The target is the chemotaxis protein CheW from a Chloroflexota bacterium.

Target sequence: MVEIETTSLLLCRLADEPHALLMSDVREVIRWRVPTPIPGSPETILGVIHHRGVVLPVVDLRPLLGLDTPPPKRSTRLLIVEHGGLEAALVSDAVVDIVEIEQSAVEPVPASLAAAQARFLAGLVYWAEQPVALLTLATLFAALTVDHAAG

Starting minibinder: NLEKGKKIVKELLKKKLKKKGKKVSGKSLNELFKEMGKSEFLKNAKEVLKEVEDEDAKKILKIILAILGPKEDPNEKFDFKEAIKKIKELNQ

Folding the sequences together gives this model.
Amino acid sequence: MVEIETTSLLLCRLADEPHALLMSDVREVIRWRVPTPIPGSPETILGVIHHRGVVLPVVDLRPLLGLDTPPPKRSTRLLIVEHGGLEAALVSDAVVDIVEIEQSAVEPVPASLAAAQARFLAGLVYWAEQPVALLTLATLFAALTVDHAAG
Amino acid sequence: NLEKGKKIVKELLKKKLKKKGKKVSGKSLNELFKEMGKSEFLKNAKEVLKEVEDEDAKKILKIILAILGPKEDPNEKFDFKEAIKKIKELNQ
């Protein structure tokens, strides 16, 4: 018997743009907390927080994705994510829903979309007939290279 | 308390630089970083870490080195995954 493979996605917004993460990458969703800035950090690392006895980097992917970076508001969340034993807190402007999709519904990023931001995407998923950019920690950790912090 | 640690690290760095005869005017760690540049900042942060007793200040210095320290070449690109790995190692 062949089972249909499904996966759970966390639907969120980065700025006003729909994105998704694998629920298997997400450990917890918490309210926004002001990170402690660390001097010389790249734009993608807003600082660090203490969470459940550990220090986590607070990571903002919005500039890498070519998105606006609105200030935190009541809908702003930190997504506590983990992959391969590595943890971080991702900035999200809102958490929208948790959905189940067939694994085959994940489409690769089209080769015709050669924008620099496309390299950070693991795929596209259509939800309510709208394209939703899929971010996975595996792809993000593999792809992420930033210049050293500007002093 | 991370903010307390940052204040202590700032004062220790200013003291170290004053002993070396260098003028420092920065009022925050970020201002000191901008004044010194990455290489000099990391060099002095490593030196202060060897001397510091305050646990909050130690933690701040270790976080700084985890995020910035593995790449001492100022032109070398930031390795995000390595920084996260080093931060995880601090949590043991």
């Amino acid at each position: 018997m062949v089972e249909i493979e499904t996966t759970s996605l966390l639907l969120c917004r980065l700025a006003d743009e729909p994105h998704a993460l694998l629920m298997s990458d997400v450990r917890e969703v918490i309210r926004w907390r002001v990170p402690t800035p660390i001097p010389g950090s790249p734009e993608t690392i807003l600082g660090v927080i203490h969470h459940r006895g550990v220090v986590l980097p607070v990571v903002d992917l919005r500039p890498l994705l070519g998105l606006d970076t609105p200030p935190p508001k009541r809908s702003t969340r930190l997504l506590i994510v983990e992959h391969g034993g590595l943890e971080a807190a991702l900035v999200s402007d809102a958490v929208v829903d948790i959905v189940e999709i067939e694994q085959s519904a994940v489409e690769p990023v089209p080769a015709s979309l050669a924008a620099a931001q496309a390299r950070f995407l693991a795929g596209l998923v259509y939800w309510a007939e709208q394209p939703v950019a899929l971010l996975t920690l595996a792809t993000l950790f593999a792809a992420l290279t930033v210049d050293h912090a500007a002093g | 308390n991370l903010e307390k640690g940052k204040k202590i690290v700032k004062e220790l760095l200013k003291k170290k630089l004053k002993k070396k005869g260098k003028k420092v005017s920065g009022k925050s760690l970020n201002e000191l970083f901008k004044e010194m540049g990455k290489s000099e900042f990391l060099k002095n942060a490593k030196e202060v870490l060897k001397e510091v007793e305050d646990e909050d200040a130690k933690k701040i210095l270790k976080i700084i080195l985890a995020i910035l320290g593995p790449k001492e070449d100022p032109n070398e690109k930031f390795d995000f995954k390595e920084a996260i790995k080093k931060i995880k190692e601090l949590n043991q």

All structures and binding effects described here come from a computer model rather than from measurement.

## Trial 1: Ile87 to Tyr

Mutating the binder's Ile87 to Tyr is predicted to weaken binding sharply. Ile87 sits in helix 5 and rests against Val55 and Pro57 on a target strand. With tyrosine, the model cannot place the binder reliably, perhaps because the large ring fits poorly there. The starting design remains the parent sequence, the best so far and the basis for the next trial.

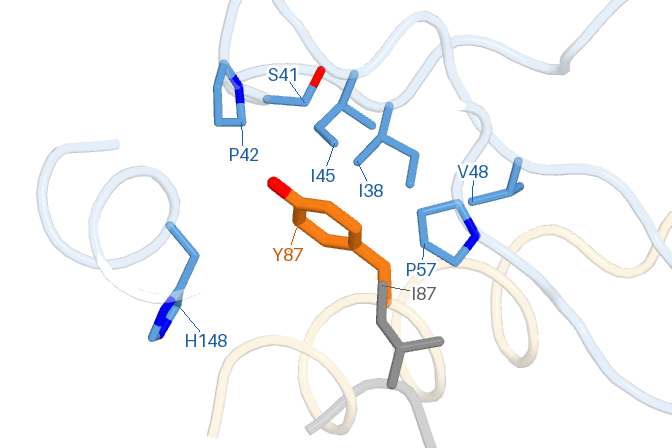
Ile87 to Tyr near target Ile38, Ile45, Val48 and Pro57, with the old side chain gray, the new one orange and the target's residues blue. Here and below, any dashes link polar atoms that lie close in one sampled model; some don't hold up in repeat predictions, and the text doesn't count them.

## Trial 2: Leu2 to Tyr

With Leu2 changed to Tyr, the binder is far less likely to bind, by the model. This helix 1 leucine lies against Thr36 in a target loop. The variant has no dependable binding position, so a poor fit for the rigid ring is only a guess. Leu2 stays.

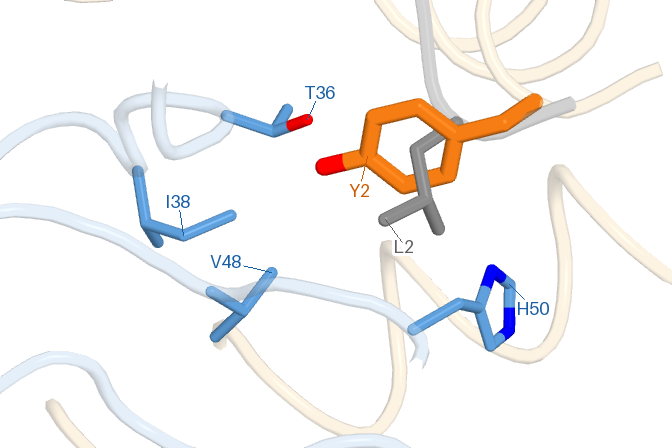
Leu2 to Tyr, overlaid on the earlier pose, with target Thr36, Ile38, Val48 and His50.

## Trial 3: Lys38 to Arg, Pro74 to Gly and Phe78 to Met

Together, Lys38 to Arg, Pro74 to Gly and Phe78 to Met greatly weaken predicted binding. The binder's Lys38, in helix 3, and Pro74, in a loop, make no lasting contact with the target, while Phe78, in the same loop, covers target Pro42 and Ile45. The variant's placement is uncertain. Losing the ring or loosening the loop could each do harm, but this trial cannot separate the mutations, and none is kept.

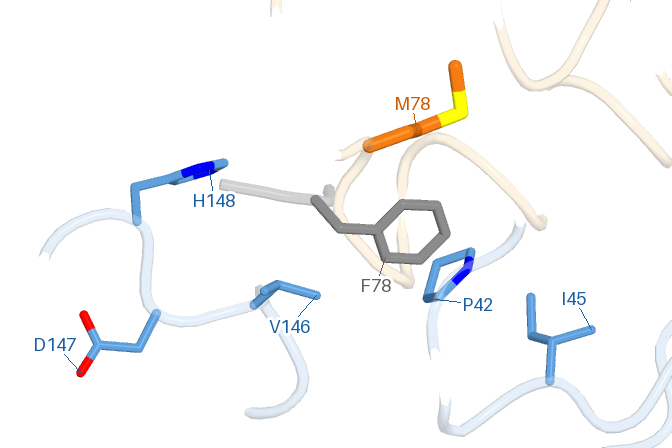
Phe78 to Met, with target Pro42, Ile45, Val146, Asp147 and His148.

## Trial 4: Phe33 to Tyr

Swapping Phe33 for Tyr leaves predicted binding about the same. Either ring, projecting from helix 2, lies against target Pro39 and Gly40, so the added hydroxyl appears to be merely tolerated. Elsewhere, binder Leu2 reaches target Val48 and Ile49, and binder Glu3 forms a hydrogen bond to target Thr36, without a net benefit. The parent sequence keeps Phe33.

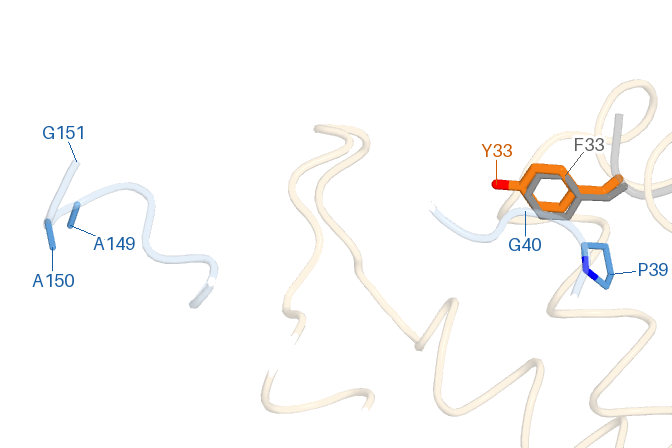
Phe33 to Tyr, with target Pro39, Gly40 and Ala149 to Gly151.

## Trial 5: Phe78 to Leu

Phe78 to Leu makes binding much less likely in the model, which no longer settles on a convincing complex. Leucine is hydrophobic too, but it lacks the broad, flat face that phenylalanine offers target Pro42 and Ile45. Aromatic rings stack well against proline, so shape probably matters here as well as greasiness. The mutation is dropped.

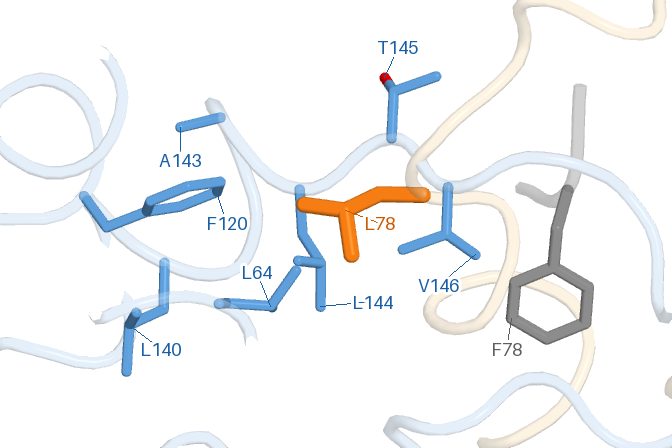
Phe78 to Leu, superimposed on the earlier pose, with target residues including Leu140, Ala143, Leu144 and Val146.

## Trial 6: Lys81 to Ile

Replacing Lys81 with Ile is predicted to strengthen binding. From helix 5, the lysine leans on target Leu86 and Phe141. Isoleucine instead meets Phe141 and Leu144, both on a target helix, while binder Ile84 loses touch with Phe141. The likely benefit is that a nonpolar side chain replaces a charged one beside a hydrophobic patch. Ile81 enters the parent sequence.

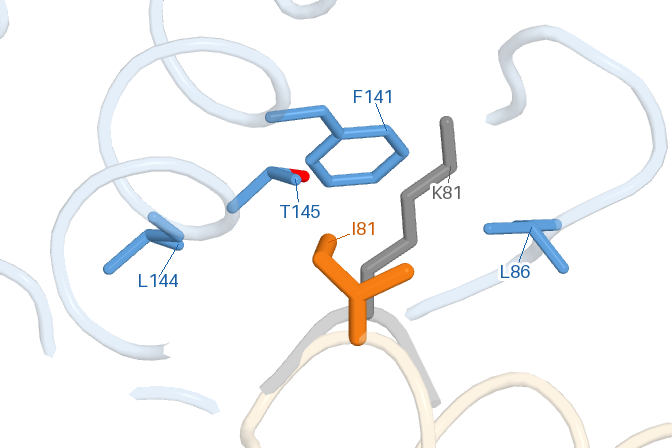
Lys81 to Ile, with target Leu86, Phe141, Leu144 and Thr145.

## Trial 7: Ile60 to Tyr

The binder becomes more likely to bind, by the model, when Ile60 is mutated to Tyr. Isoleucine at this helix 4 position has no consistent target contact. The longer tyrosine reaches target Thr36 and Ile38 and forms a hydrogen bond to the backbone of Pro37, while binder Lys6 loses its own bond to that backbone.

The extra Leu2 and Glu3 contacts from trial 4 also return. Since they brought no gain then, the tyrosine's combination of nonpolar contact and hydrogen bonding is the more plausible explanation. Tyr60 is carried forward.

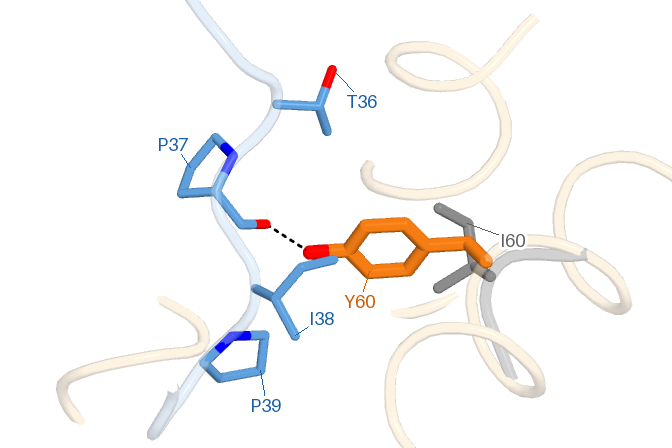
Ile60 to Tyr, with target Thr36, Pro37, Ile38 and Pro39.

## Trial 8: Asn30 to Lys

Asn30 to Lys has little effect on predicted binding. The asparagine, in helix 2, makes a hydrogen bond to the backbone of target Gly40, whereas lysine only grazes target Pro39. Binder Asp79 also loses a contact it had with target His148. Neither interaction seems essential, and the parent sequence is unchanged.

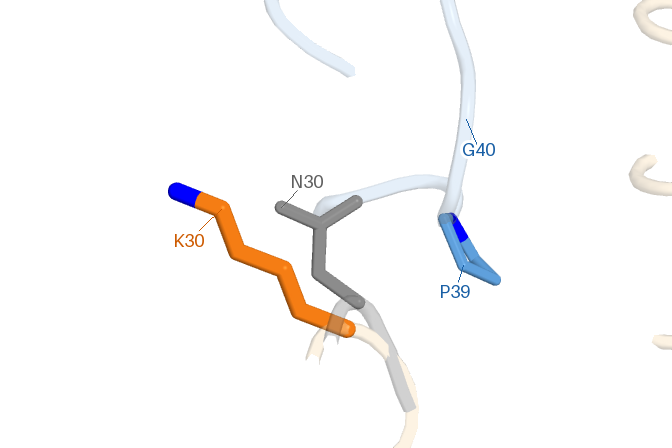
Asn30 to Lys, with target Pro39 and Gly40.

## Trial 9: Phe78 to Asn

Changing Phe78 to Asn is predicted to weaken binding. The asparagine leaves target Pro42 and Ile45, instead touching Thr145 and hydrogen bonding to the backbone of Leu144. Binder Asp79 again parts from target His148. The new polar contact apparently cannot make up for the ring, in line with the result for leucine. Phe78 is retained.

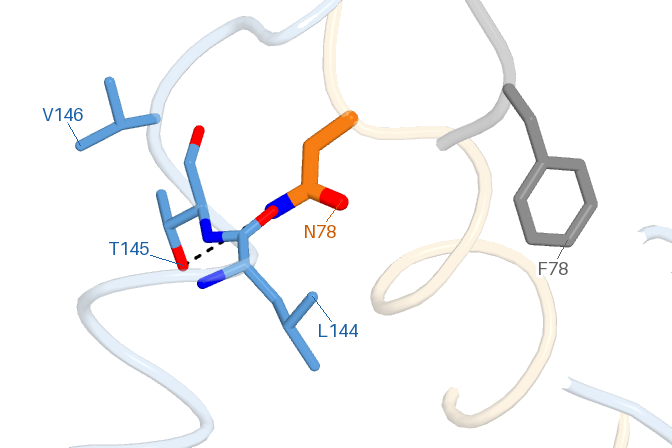
Phe78 to Asn, with the old binder laid onto the new pose, beside target Leu144, Thr145 and Val146.

## Trial 10: Asn30 to Tyr

With Asn30 mutated to Tyr, the binder is about as likely to bind as before, by the model. Like lysine, tyrosine gives up the hydrogen bond to target Gly40 and just brushes Pro39. That two such different replacements are tolerated suggests this position contributes little. Asn30 stays in place.

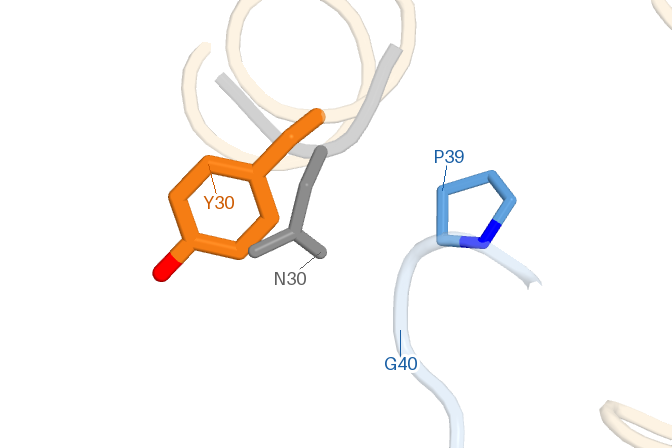
Asn30 to Tyr, with target Pro39 and Gly40.

## Trial 11: Ile87 to Thr

Predicted binding falls steeply when Ile87 becomes Thr. Threonine still touches target Val55 and Pro57, so the contacts alone do not explain the drop. It branches like isoleucine but is smaller and brings a hydroxyl to a nonpolar surface. Taken with the tyrosine result, this suggests the site favors a medium-sized, fully hydrophobic side chain. The parent sequence keeps Ile87.

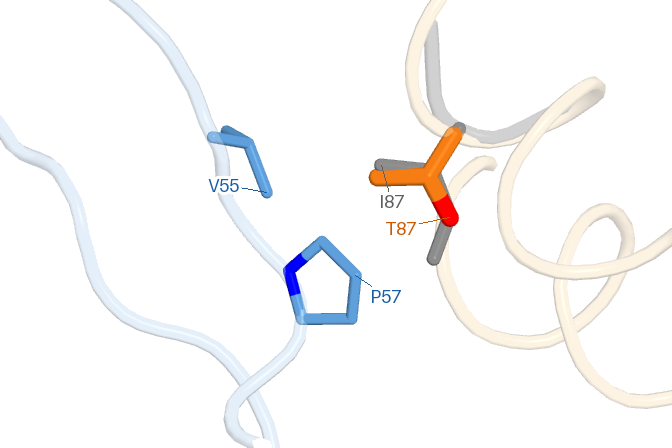
Ile87 to Thr, with target Val55 and Pro57.

## Trial 12: Lys71 to Leu

Mutating Lys71 to Leu makes no appreciable difference to predicted binding. This loop lysine only skims target His148, and leucine finds no regular partner on the target. Unlike position 81, the site seems to offer no hydrophobic surface to reward the swap. The mutation is not adopted.

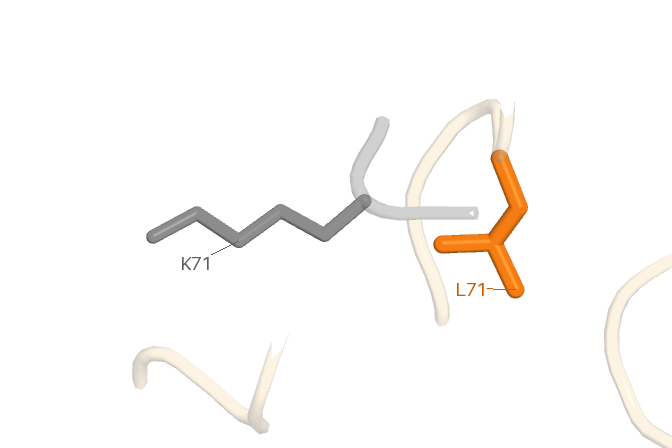
Lys71 to Leu, with the old binder laid onto the new pose and no target residue near enough to draw.

## Trial 13: Ile81 to Val

Ile81 to Val leaves the modelled likelihood of binding roughly level. The shorter valine keeps target Phe141 but no longer reaches Leu144, and binder Asp79 slips away from target His148. The earlier gain over lysine therefore probably owes more to a nonpolar neighbor for Phe141 than to the Leu144 contact. Ile81 remains.

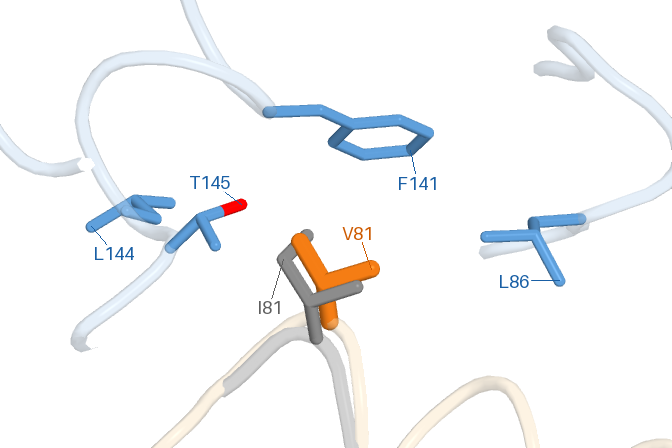
Ile81 to Val, with target Leu86, Phe141, Leu144 and Thr145.

## Trial 14: Ile84 to Tyr

Putting Tyr in place of Ile84 is predicted to neither strengthen nor weaken binding noticeably. In helix 5, the isoleucine touches target Leu86, while tyrosine spreads across Pro57, Leu86 and Glu87 and forms a hydrogen bond to Glu87.

The neighbors rearrange too. Binder Phe78 gains target His148, and binder Phe80 gains target Pro57 and Phe141. Meanwhile, binder Asp79, Ile81 and Lys85 lose target His148, Leu144 and Leu86, respectively. These gains and losses may cancel out, and the parent sequence stays as it is.

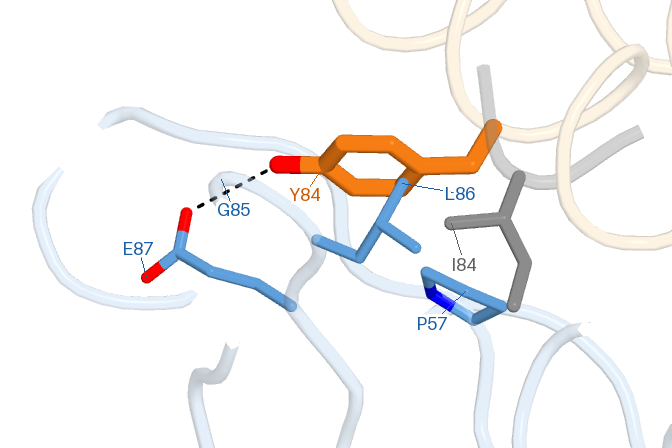
Ile84 to Tyr, with target Pro57, Gly85, Leu86 and Glu87.

## Trial 15: Tyr60 to His, Ile63 to Leu and Ile67 to Met

Combining Tyr60 to His, Ile63 to Leu and Ile67 to Met in helix 4 makes the binder less likely to bind, by the model. His60 loses the hydrogen bond to target Pro37 and only lightly touches the loop from Thr36 to Ile38. Leu63 holds on to target Ile38 and Val55 but loses Val48, while Met67 preserves the contacts with target Ile38, Ser41 and Ile45. Binder Asp79 also loses target His148.

A looser fit at positions 60 and 63 could account for the decline, though no single mutation can be blamed. All three are discarded.

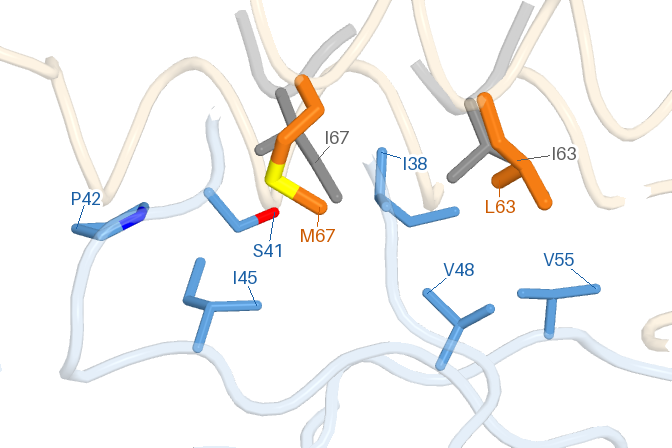
Ile63 to Leu and Ile67 to Met, with target Ile38, Ser41, Pro42, Ile45, Val48 and Val55.

## Trial 16: Met36 to Leu, Ile84 to Leu and Leu90 to Ile

Met36 to Leu, Ile84 to Leu and Leu90 to Ile are together predicted to strengthen binding. Binder positions 36, in helix 2, and 90, in helix 5, have no persistent target contact before or after. Leu84 keeps target Leu86 and adds Pro57 and Phe141, and binder Phe80 also gains Phe141.

Leucine branches farther from the backbone than isoleucine, which may help it fill this hydrophobic patch. It also favors helices. However, the other mutations could act through the binder's own fold, so the credit belongs to the set, and all three are kept.

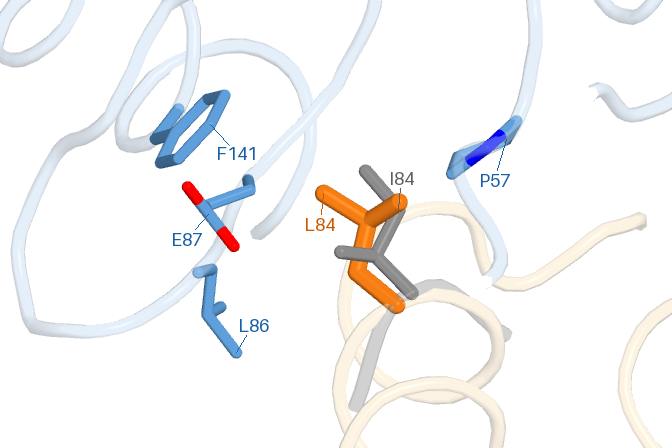
Ile84 to Leu, with target Pro57, Leu86, Glu87 and Phe141.

## What CheW wants from a binder

The best design overall carries Met36 to Leu, Ile60 to Tyr, Lys81 to Ile, Ile84 to Leu and Leu90 to Ile. The model places it confidently and finds it far more likely to bind than the starting design.

Final sequence: NLEKGKKIVKELLKKKLKKKGKKVSGKSLNELFKELGKSEFLKNAKEVLKEVEDEDAKKYLKIILAILGPKEDPNEKFDFIEALKKIKEINQ

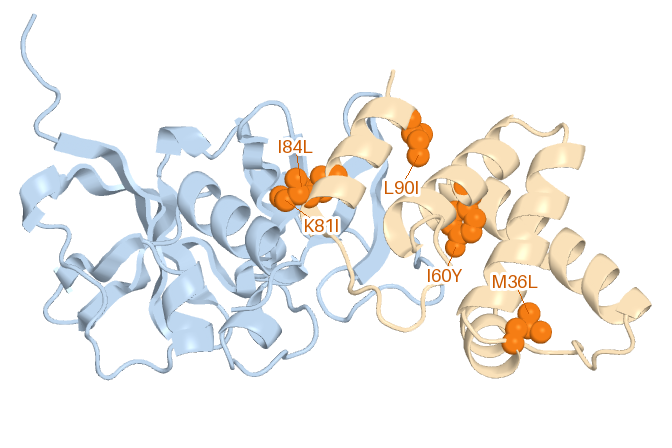
The final complex, with the target pale blue, the binder pale orange and the side chains that differ from the start as orange spheres.

The predictions favor a largely hydrophobic interface. Along the target loop from Thr36 to Pro42, they support the binder's Leu2, a Phe or Tyr at 33, and Tyr60, which both covers the loop and bonds to its backbone. Binder Ile63 and Ile67 flank target Ile38, and Phe78 is preferred over Leu or Asn against target Pro42 and Ile45.

Binder helix 5 covers the target's neighboring strands and helix. Here the model favors Ile87 against target Val55 and Pro57, and Ile or Val at 81 beside target Phe141. Phe80 and Leu84 complete that patch, although neither was tested alone.

The predictions argue against Tyr at binder position 2, Tyr or Thr at 87, a return to Lys at 81, and removing the ring at 78. Positions 30 and 71 appear forgiving, and an added hydrogen bond is no guarantee of better predicted binding when nonpolar contacts are lost along the way.